Student: Which surface of the target does this minibinder cover?

Tutor: Mainly one helix and its neighbouring loops on a GNAT-family acetyltransferase from Halobacteria. The binder, 76 residues long, lays two helices against it. All structures and changes in binding here are computed, not measured.

Student: The target sequence is: MEITLASTGQVDDVTELWIELARGQRSHGSHILPEENRSTARDAVLRHTVADELAVAVVDRTVVGFVMFTVETGEYRQDRTRGLIRNIYVRPDDRNEGIGTALLEAAESELADRDADCVTLEAMADNDAARRFYRRHGYEPHRVAFEKSTESDTL

The starting binder, our first template, is: MSKKEKKRLKRMAEVKQMIKSLRQFRVIVTQIYNKRKKKLSGKRRKRAKRVHKEVLEIFKQSIKDLKAELAELEAQ

The predicted pose of the binder on its target:
């Protein structure tokens, strides 16, 4: 297993993994359409590749996982410089081999080198496996997002 | 207007917007590269230069392909 910053030759492989991630997130209630966002996702992958904000896990010359991250630059001044992990994904067949841990640690190291004081991420509320994984790595809940339908159940 | 003609015109508009977006995106990635390279040295700086050049070639080819599709749609 090898963890490296992505090359442009890996952009399409990572985009496919992004689509797989988005499909899986649908079962947890994500509103993000997978295939319909292929072009947008590929543009994001390219942008993060140029910025050294994308790392890949390679096994036998196959990209089996990725992590996409950035340093937050939002509109409001804050007392912390926050690193964001936007996406992290390992193919099901390659899970439980320490690849997810290696990707997470690579992103955290890159963000720390860029003066991030903390690292934040989001998981779907009912994705228990992801939430357990992050807790094992020292993450604690920080912000909760709430959603309510505006549609009536009657009529 | 036929359903087929409506789909053709919709696709033409989409392709035009995609070309516009790619041109804007080239500017954005060049700005990212220029900012990033200032913080790099050695092997990482050399890699950043190579990656930026490769990304520009990807955009050039994508725009070329989209222009060809637009020309075919316009000829129908």
């Amino acid at each position: 297993m090898e963890i490296t910053l992505a090359s442009t030759g890996q952009v399409d492989d990572v985009t496919e993994l992004w689509i797989e991630l988005a499909r899986g997130q649908r079962s947890h209630g994500s509103h993000i359409l997978p295939e319909e966002n292929r072009s947008t996702a590929r543009d994001a992958v390219l942008r993060h590749t140029v910025a050294d904000e994308l790392a890949v896990a390679v096994v036998d010359r196959t990209v089996v996982g990725f992590v996409m991250f950035t340093v937050e630059t939002g509109e409001y001044r804050q007392d912390r410089t926050r690193g964001l992990i936007r996406n992290i994904y390992v193919r099901p067949d390659d899970r439980n081999e320490g690849i997810g841990t290696a990707l997470l640690e690579a992103a955290e190291s890159e963000l720390a080198d860029r003066d991030a004081d903390c690292v934040t991420l989001e998981a779907m509320a009912d994705n228990d496996a992801a939430r357990r994984f992050y807790r094992r790595h020292g993450y604690e809940p920080h912000r909760v997002a709430f959603e309510k339908s505006t549609e009536s159940d009657t009529l | 207007m036929s359903k087929k003609e409506k789909k053709r015109l919709k696709r033409m508009a989409e392709v035009k917007q995609m070309i516009k977006s790619l041109r804007q995106f080239r500017v954005i990635v060049t700005q990212i590269y220029n900012k990033r390279k200032k913080k790099l040295s050695g092997k990482r700086r050399k890699r950043a230069k190579r990656v930026h050049k490769e990304v520009l070639e990807i955009f050039k080819q994508s725009i070329k392909d989209l222009k060809a599709e637009l020309a075919e749609l316009e000829a129908q």

Each variant is compared with the template, the best design so far. On the binder's first helix, Ile32 rests against target Arg47, Val50 and Ala51. Good or bad for binding: Ile32→Asp?

Tutor: Bad, by a wide predicted margin. The binder cannot be placed with confidence, so its new contacts are unknown. Probably a carboxylate is costly to bury against the nonpolar valine and alanine.

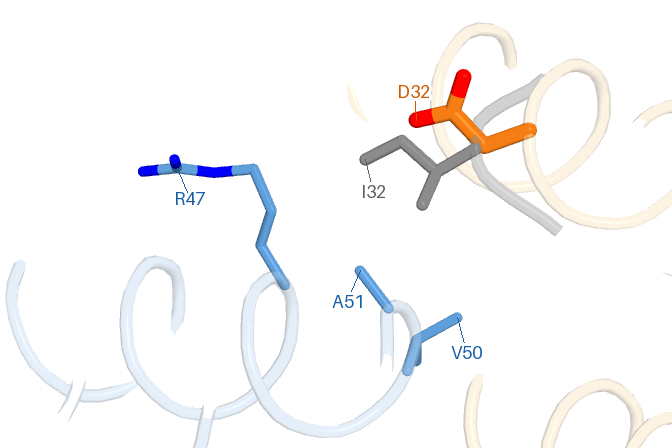
Ile32→Asp, with the old side chain gray, the new one orange, and target Arg47, Val50 and Ala51 blue. Only one of the repeated predictions is pictured each time, with dashes for its possible hydrogen bonds; the discussion ignores those that don't recur across predictions.

Student: Further along that helix, Arg36 packs against target Asp52 and forms a salt bridge with it, close to the like charge of target Arg114. Does the binder bind better with Arg36→Thr?

Tutor: No, it is predicted to bind far worse, and no reliable arrangement emerges. Threonine is short and uncharged, so it presumably cannot replace arginine's hold on the aspartate.

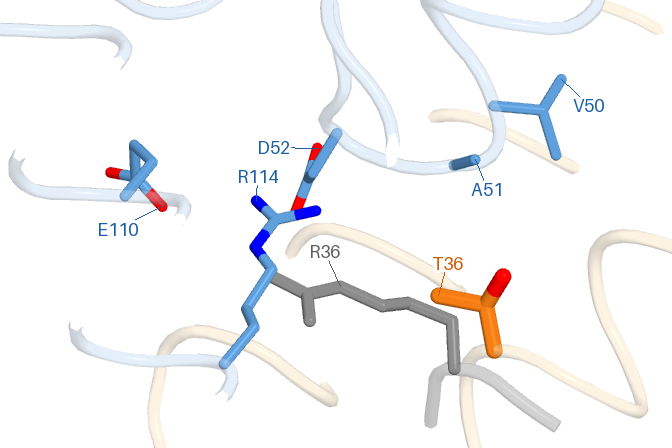
Arg36→Thr, with target Val50, Ala51, Asp52, Glu110 and Arg114.

Student: Val55, on the binder's second helix, touches target Leu46 and Val50. Give a verdict on Val55→Tyr: tighter, looser, or the same?

Tutor: Much looser, as modelled, with the binder's position left uncertain. The likely trouble is a large ring in a space that suits a small branched side chain.

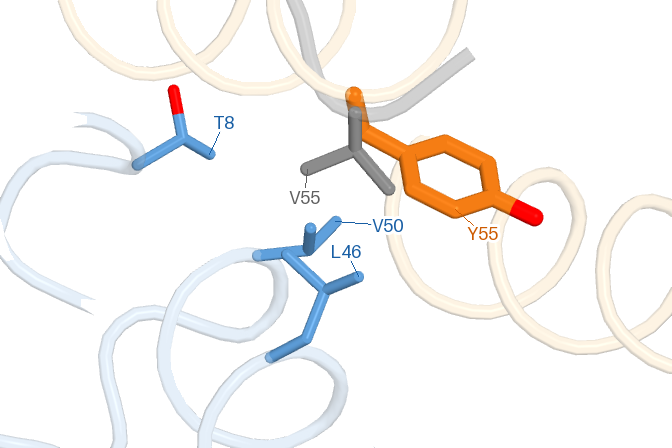
Val55→Tyr, with target Thr8, Leu46 and Val50.

Student: Ile28, on the binder's first helix, only grazes target Arg47. Is Ile28→Glu good or bad for binding?

Tutor: Good, according to the prediction. Glu28 lies against that arginine and forms a salt bridge with it, although binder Phe59 loses its packing with target Leu46. Turning a marginal contact into a charge pair probably explains the gain. This variant becomes the template.

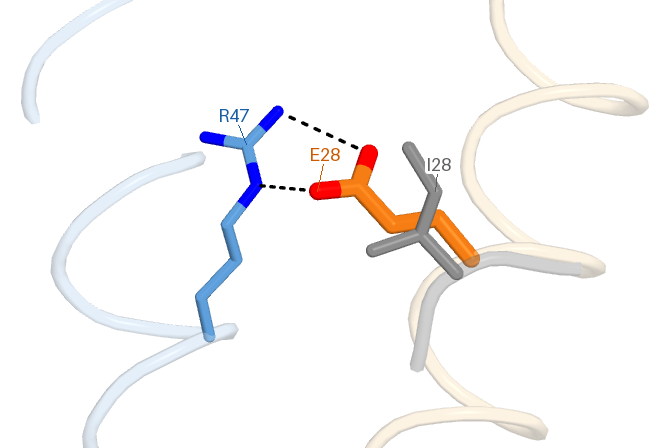
Ile28→Glu, with target Arg47.

Student: In this template, Ile58 on the second helix just brushes target Arg42 and Leu46. Is binding better with Ile58→Ala?

Tutor: No, it is computed to be about the same. Alanine makes no lasting contact, binder Val51 comes away from target Thr49 and Val50, and binder Val55 also leaves Val50. The contacts don't explain why those losses cost so little. The template keeps Ile58.

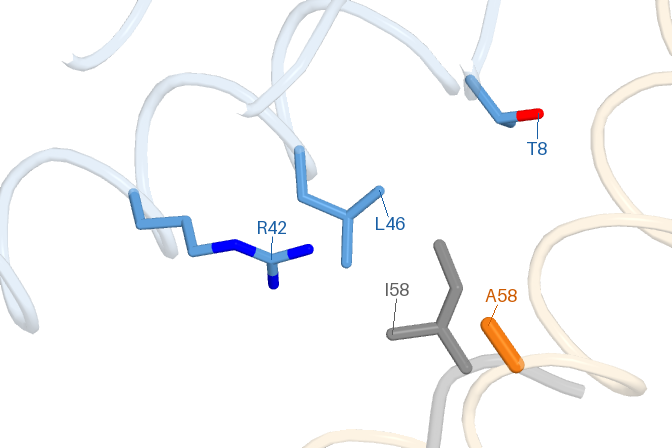
Ile58→Ala, with target Thr8, Arg42 and Leu46.

Student: Binder Arg36 now lies against target Ala51 as well as its salt-bridge partner Asp52. Tighter, looser, or the same with Arg36→Lys?

Tutor: Far looser, in the prediction. Yet lysine keeps the packing and the salt bridge, and is likewise near target Arg114, so the contacts offer no explanation. Perhaps arginine's flat guanidinium group provides a hydrogen-bonding geometry that a single amine cannot.

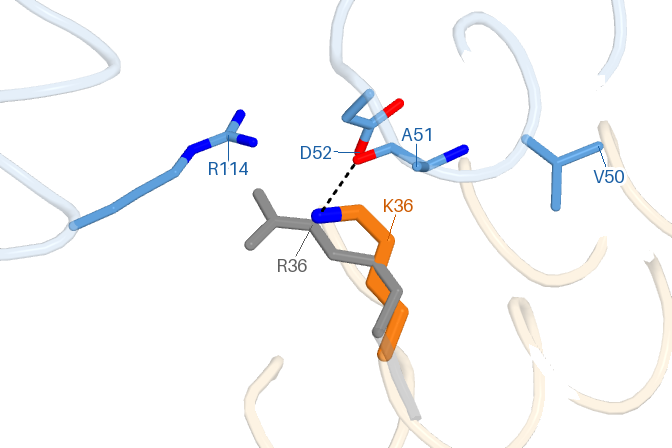
Arg36→Lys, with target Val50, Ala51, Asp52 and Arg114.

Student: Arg44, on the binder's second helix, forms a salt bridge with target Glu110. Good or bad: Arg44→Ile?

Tutor: Bad for predicted binding. Isoleucine finds no stable partner on the target, though binder Phe59 regains target Leu46. The lost bridge need not be the cause: a greasy, beta-branched residue may simply suit this polar stretch of helix poorly.

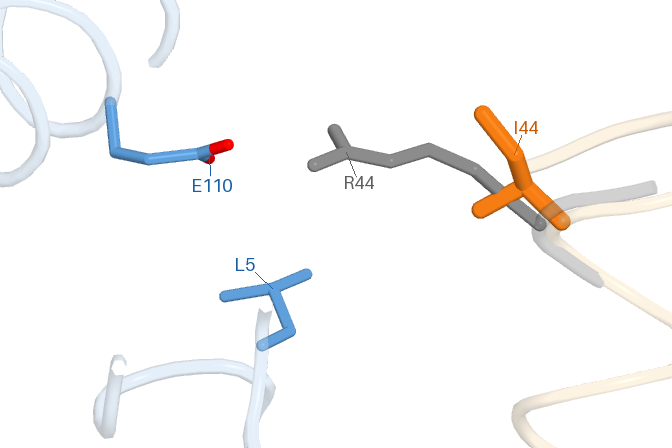
Arg44→Ile, with target Leu5 and Glu110.

Student: Glu54, on the same binder helix, sits against target Thr8 and hydrogen-bonds to it. Does Glu54→Val bind better?

Tutor: No, it is expected to bind worse. Valine still touches Thr8, but its side chain cannot hydrogen-bond. Binder Val51 also loses target Thr49, and binder Val55 loses target Val50. The bond may help keep this helix seated.

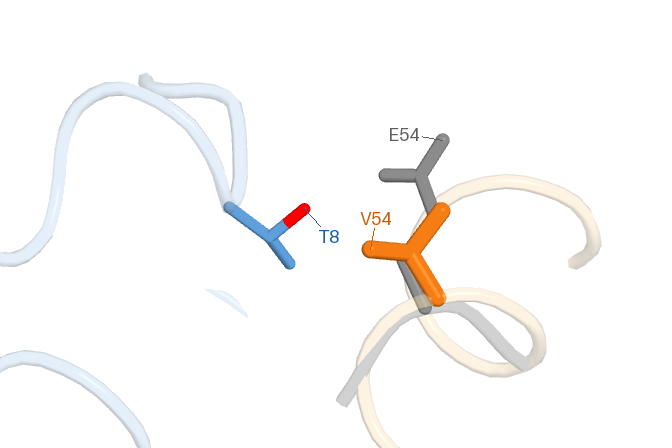
Glu54→Val, with target Thr8.

Student: Phe25, on the binder's first helix, contacts target Asp43, Leu46 and Arg47. What is the verdict on Phe25→His?

Tutor: About the same predicted binding. Histidine keeps only Asp43, but adds a hydrogen bond to it. Binder Val29 reaches target Arg47, while binder Arg36 gains a hydrogen bond to the backbone of target Ala51 and loses its packing with Asp52. Gains and losses plausibly cancel, and the template is unchanged.

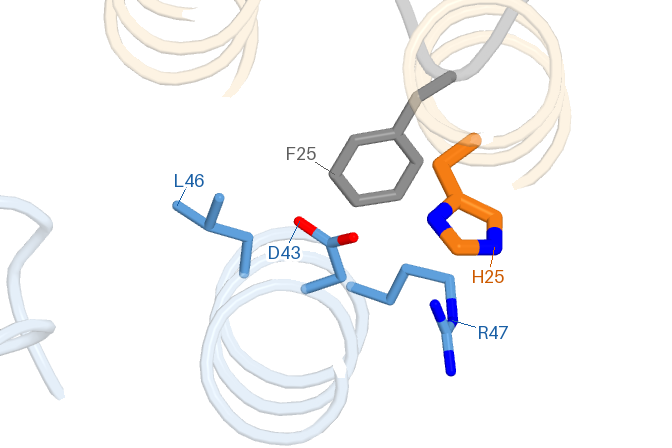
Phe25→His, with target Asp43, Leu46 and Arg47.

Student: Back to binder Arg44 and its bridge to target Glu110. Is Arg44→Gln good or bad?

Tutor: Neither, as modelled, so Arg44 stays. Glutamine has no persistent target contact, which suggests that the bridge is dispensable. Isoleucine loses the same bridge and fares worse, so a polar, helix-friendly side chain may be what matters.

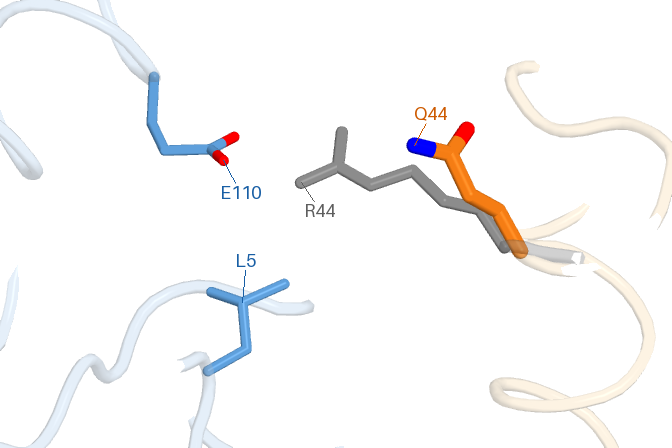
Arg44→Gln, with target Leu5 and Glu110.

Student: Binder Glu28 has both packing and a salt bridge with target Arg47. Does Glu28→Asn improve binding?

Tutor: No, predicted binding is far worse. Asparagine hardly reaches the arginine. Being shorter and neutral, it likely gives up both the close fit and the charge attraction.

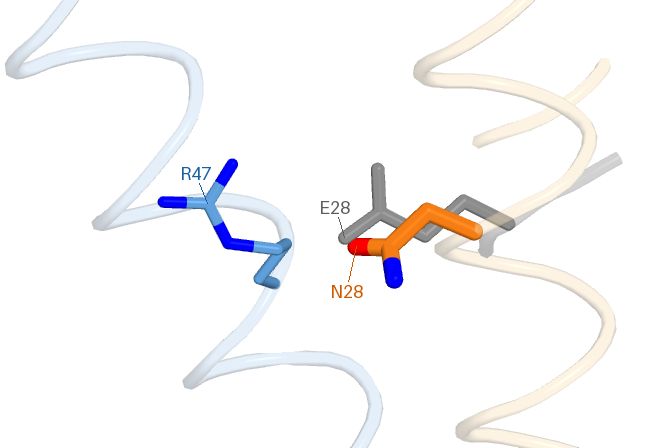
Glu28→Asn, with target Arg47.

Student: Next door, binder Val29 rests on target Val50. Tighter, looser, or the same with Val29→Trp?

Tutor: Much looser is the prediction, and there is no trustworthy model of the complex. The bulky indole probably cannot fit between the closely set helices.

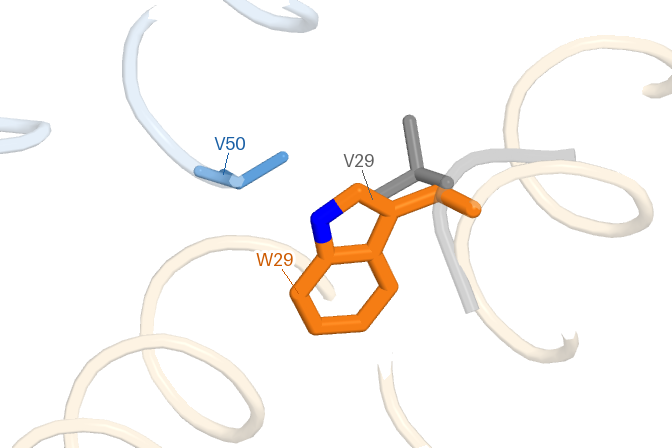
Val29→Trp, with target Val50.

Student: Take binder Glu28 again, paired with target Arg47. Good or bad for binding: Glu28→Met?

Tutor: Bad, with a large computed loss. Methionine still lies along the arginine but forms no salt bridge, and binder Phe25 loses target Leu46. Together with isoleucine and asparagine, this points to the negative charge as glutamate's main advantage.

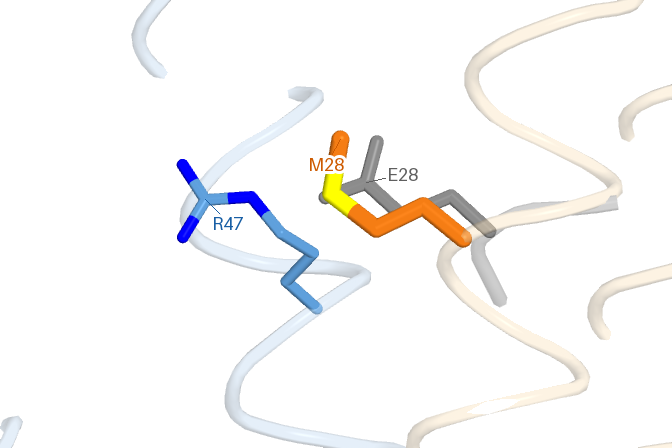
Glu28→Met, with target Arg47.

Student: Binder Val55 nestles against target Leu46 and Val50. Does the binder do better with Val55→Phe?

Tutor: No, its modelled binding is worse. Phenylalanine keeps Leu46 but loses Val50. Target Thr8 hydrogen-bonds to the backbone of binder Val51 instead of to Glu54, and Val51 leaves target Thr49. As with tyrosine, the ring seems too large, perhaps nudging the helix aside.

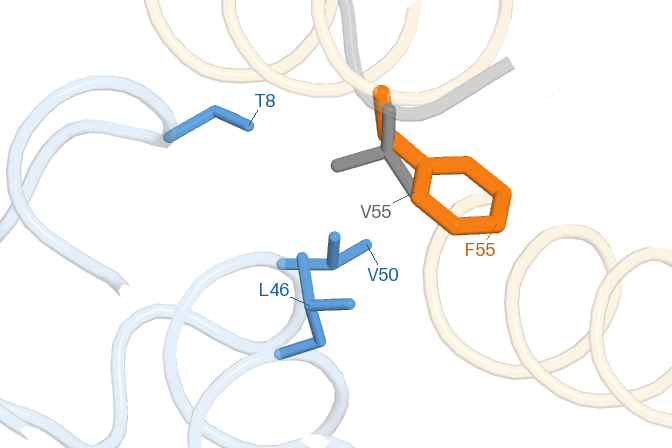
Val55→Phe, with target Thr8, Leu46 and Val50.

Student: Binder Phe25 still spans target Asp43, Leu46 and Arg47. Your verdict on Phe25→Val?

Tutor: Tighter, by prediction. Valine keeps Asp43 and Arg47. Binder Val29 gains target Arg47, binder Ile58 settles on target Leu46, and binder Arg36 hydrogen-bonds to the backbone of target Ala51. The binder's own Arg47 loses its hydrogen bond to the backbone of target Leu5. A smaller side chain may let the helices sit closer. Val25 joins Glu28 in the template.

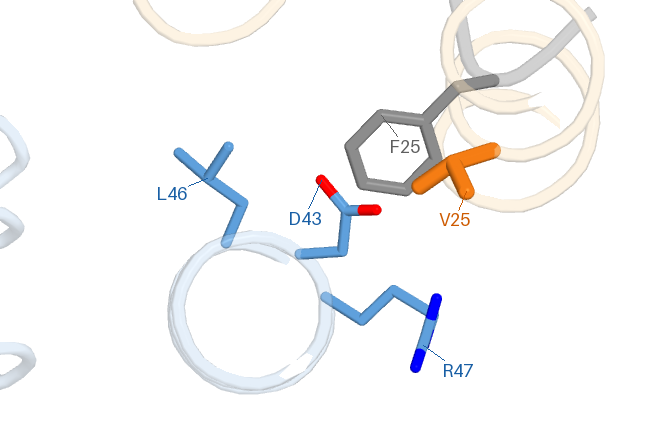
Phe25→Val, with target Asp43, Leu46 and Arg47.

Student: In that template, Phe59 on the second helix leans on target Leu46. Good or bad: Phe59→Ile?

Tutor: Good, with a large predicted gain. Isoleucine itself only skims Leu46, and binder Ile58 loses its packing there. The new packing comes from the first helix: binder Met18 against target Ser39, Val25 against target Leu46, and Glu28 against target Arg47. Removing the ring plausibly makes room for that helix to settle. Ile59 is carried forward.

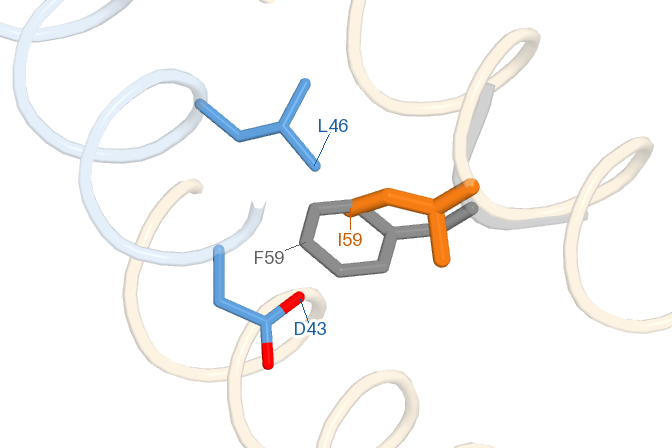
Phe59→Ile, with target Asp43 and Leu46.

Student: Which design ranks best overall?

Tutor: The one with Phe25→Val + Ile28→Glu + Phe59→Ile. It is predicted to bind far better than the start, and its interface is modelled with confidence.

Its sequence is: MSKKEKKRLKRMAEVKQMIKSLRQVRVEVTQIYNKRKKKLSGKRRKRAKRVHKEVLEIIKQSIKDLKAELAELEAQ

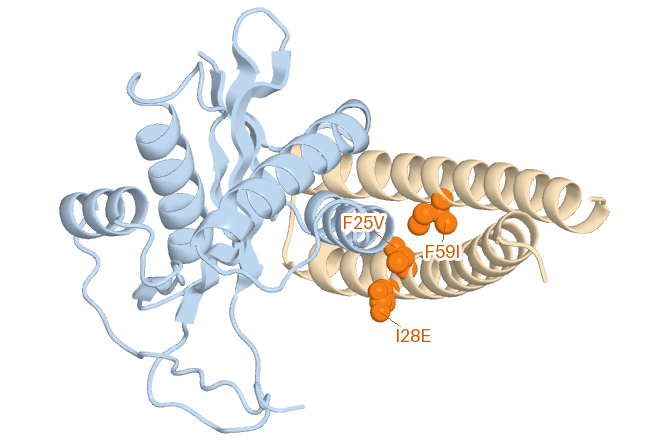
The whole final complex, with the target pale blue, the binder pale orange, and side chains that differ from the start as orange spheres.

Student: So what does this target want from a binder?

Tutor: The predictions favor compact nonpolar side chains over target Leu46, Val50 and Ala51, supplied by binder Val25, Val29, Ile32, Val51 and Val55. Valine at binder position 25 and isoleucine at 59 both outrank phenylalanine.

Around that patch, they favor particular polar partners: glutamate at binder position 28 for target Arg47, arginine at 36 for target Asp52 and the Ala51 backbone, and glutamate at 54 for target Thr8. Binder positions 44 and 58 look more forgiving, accepting glutamine and alanine respectively.

On the binder, the predictions argue against large rings at 29 and 55, aspartate at 32, neutral residues at 28, isoleucine at 44 and valine at 54. At 36, even lysine is expected to be a poor substitute for arginine.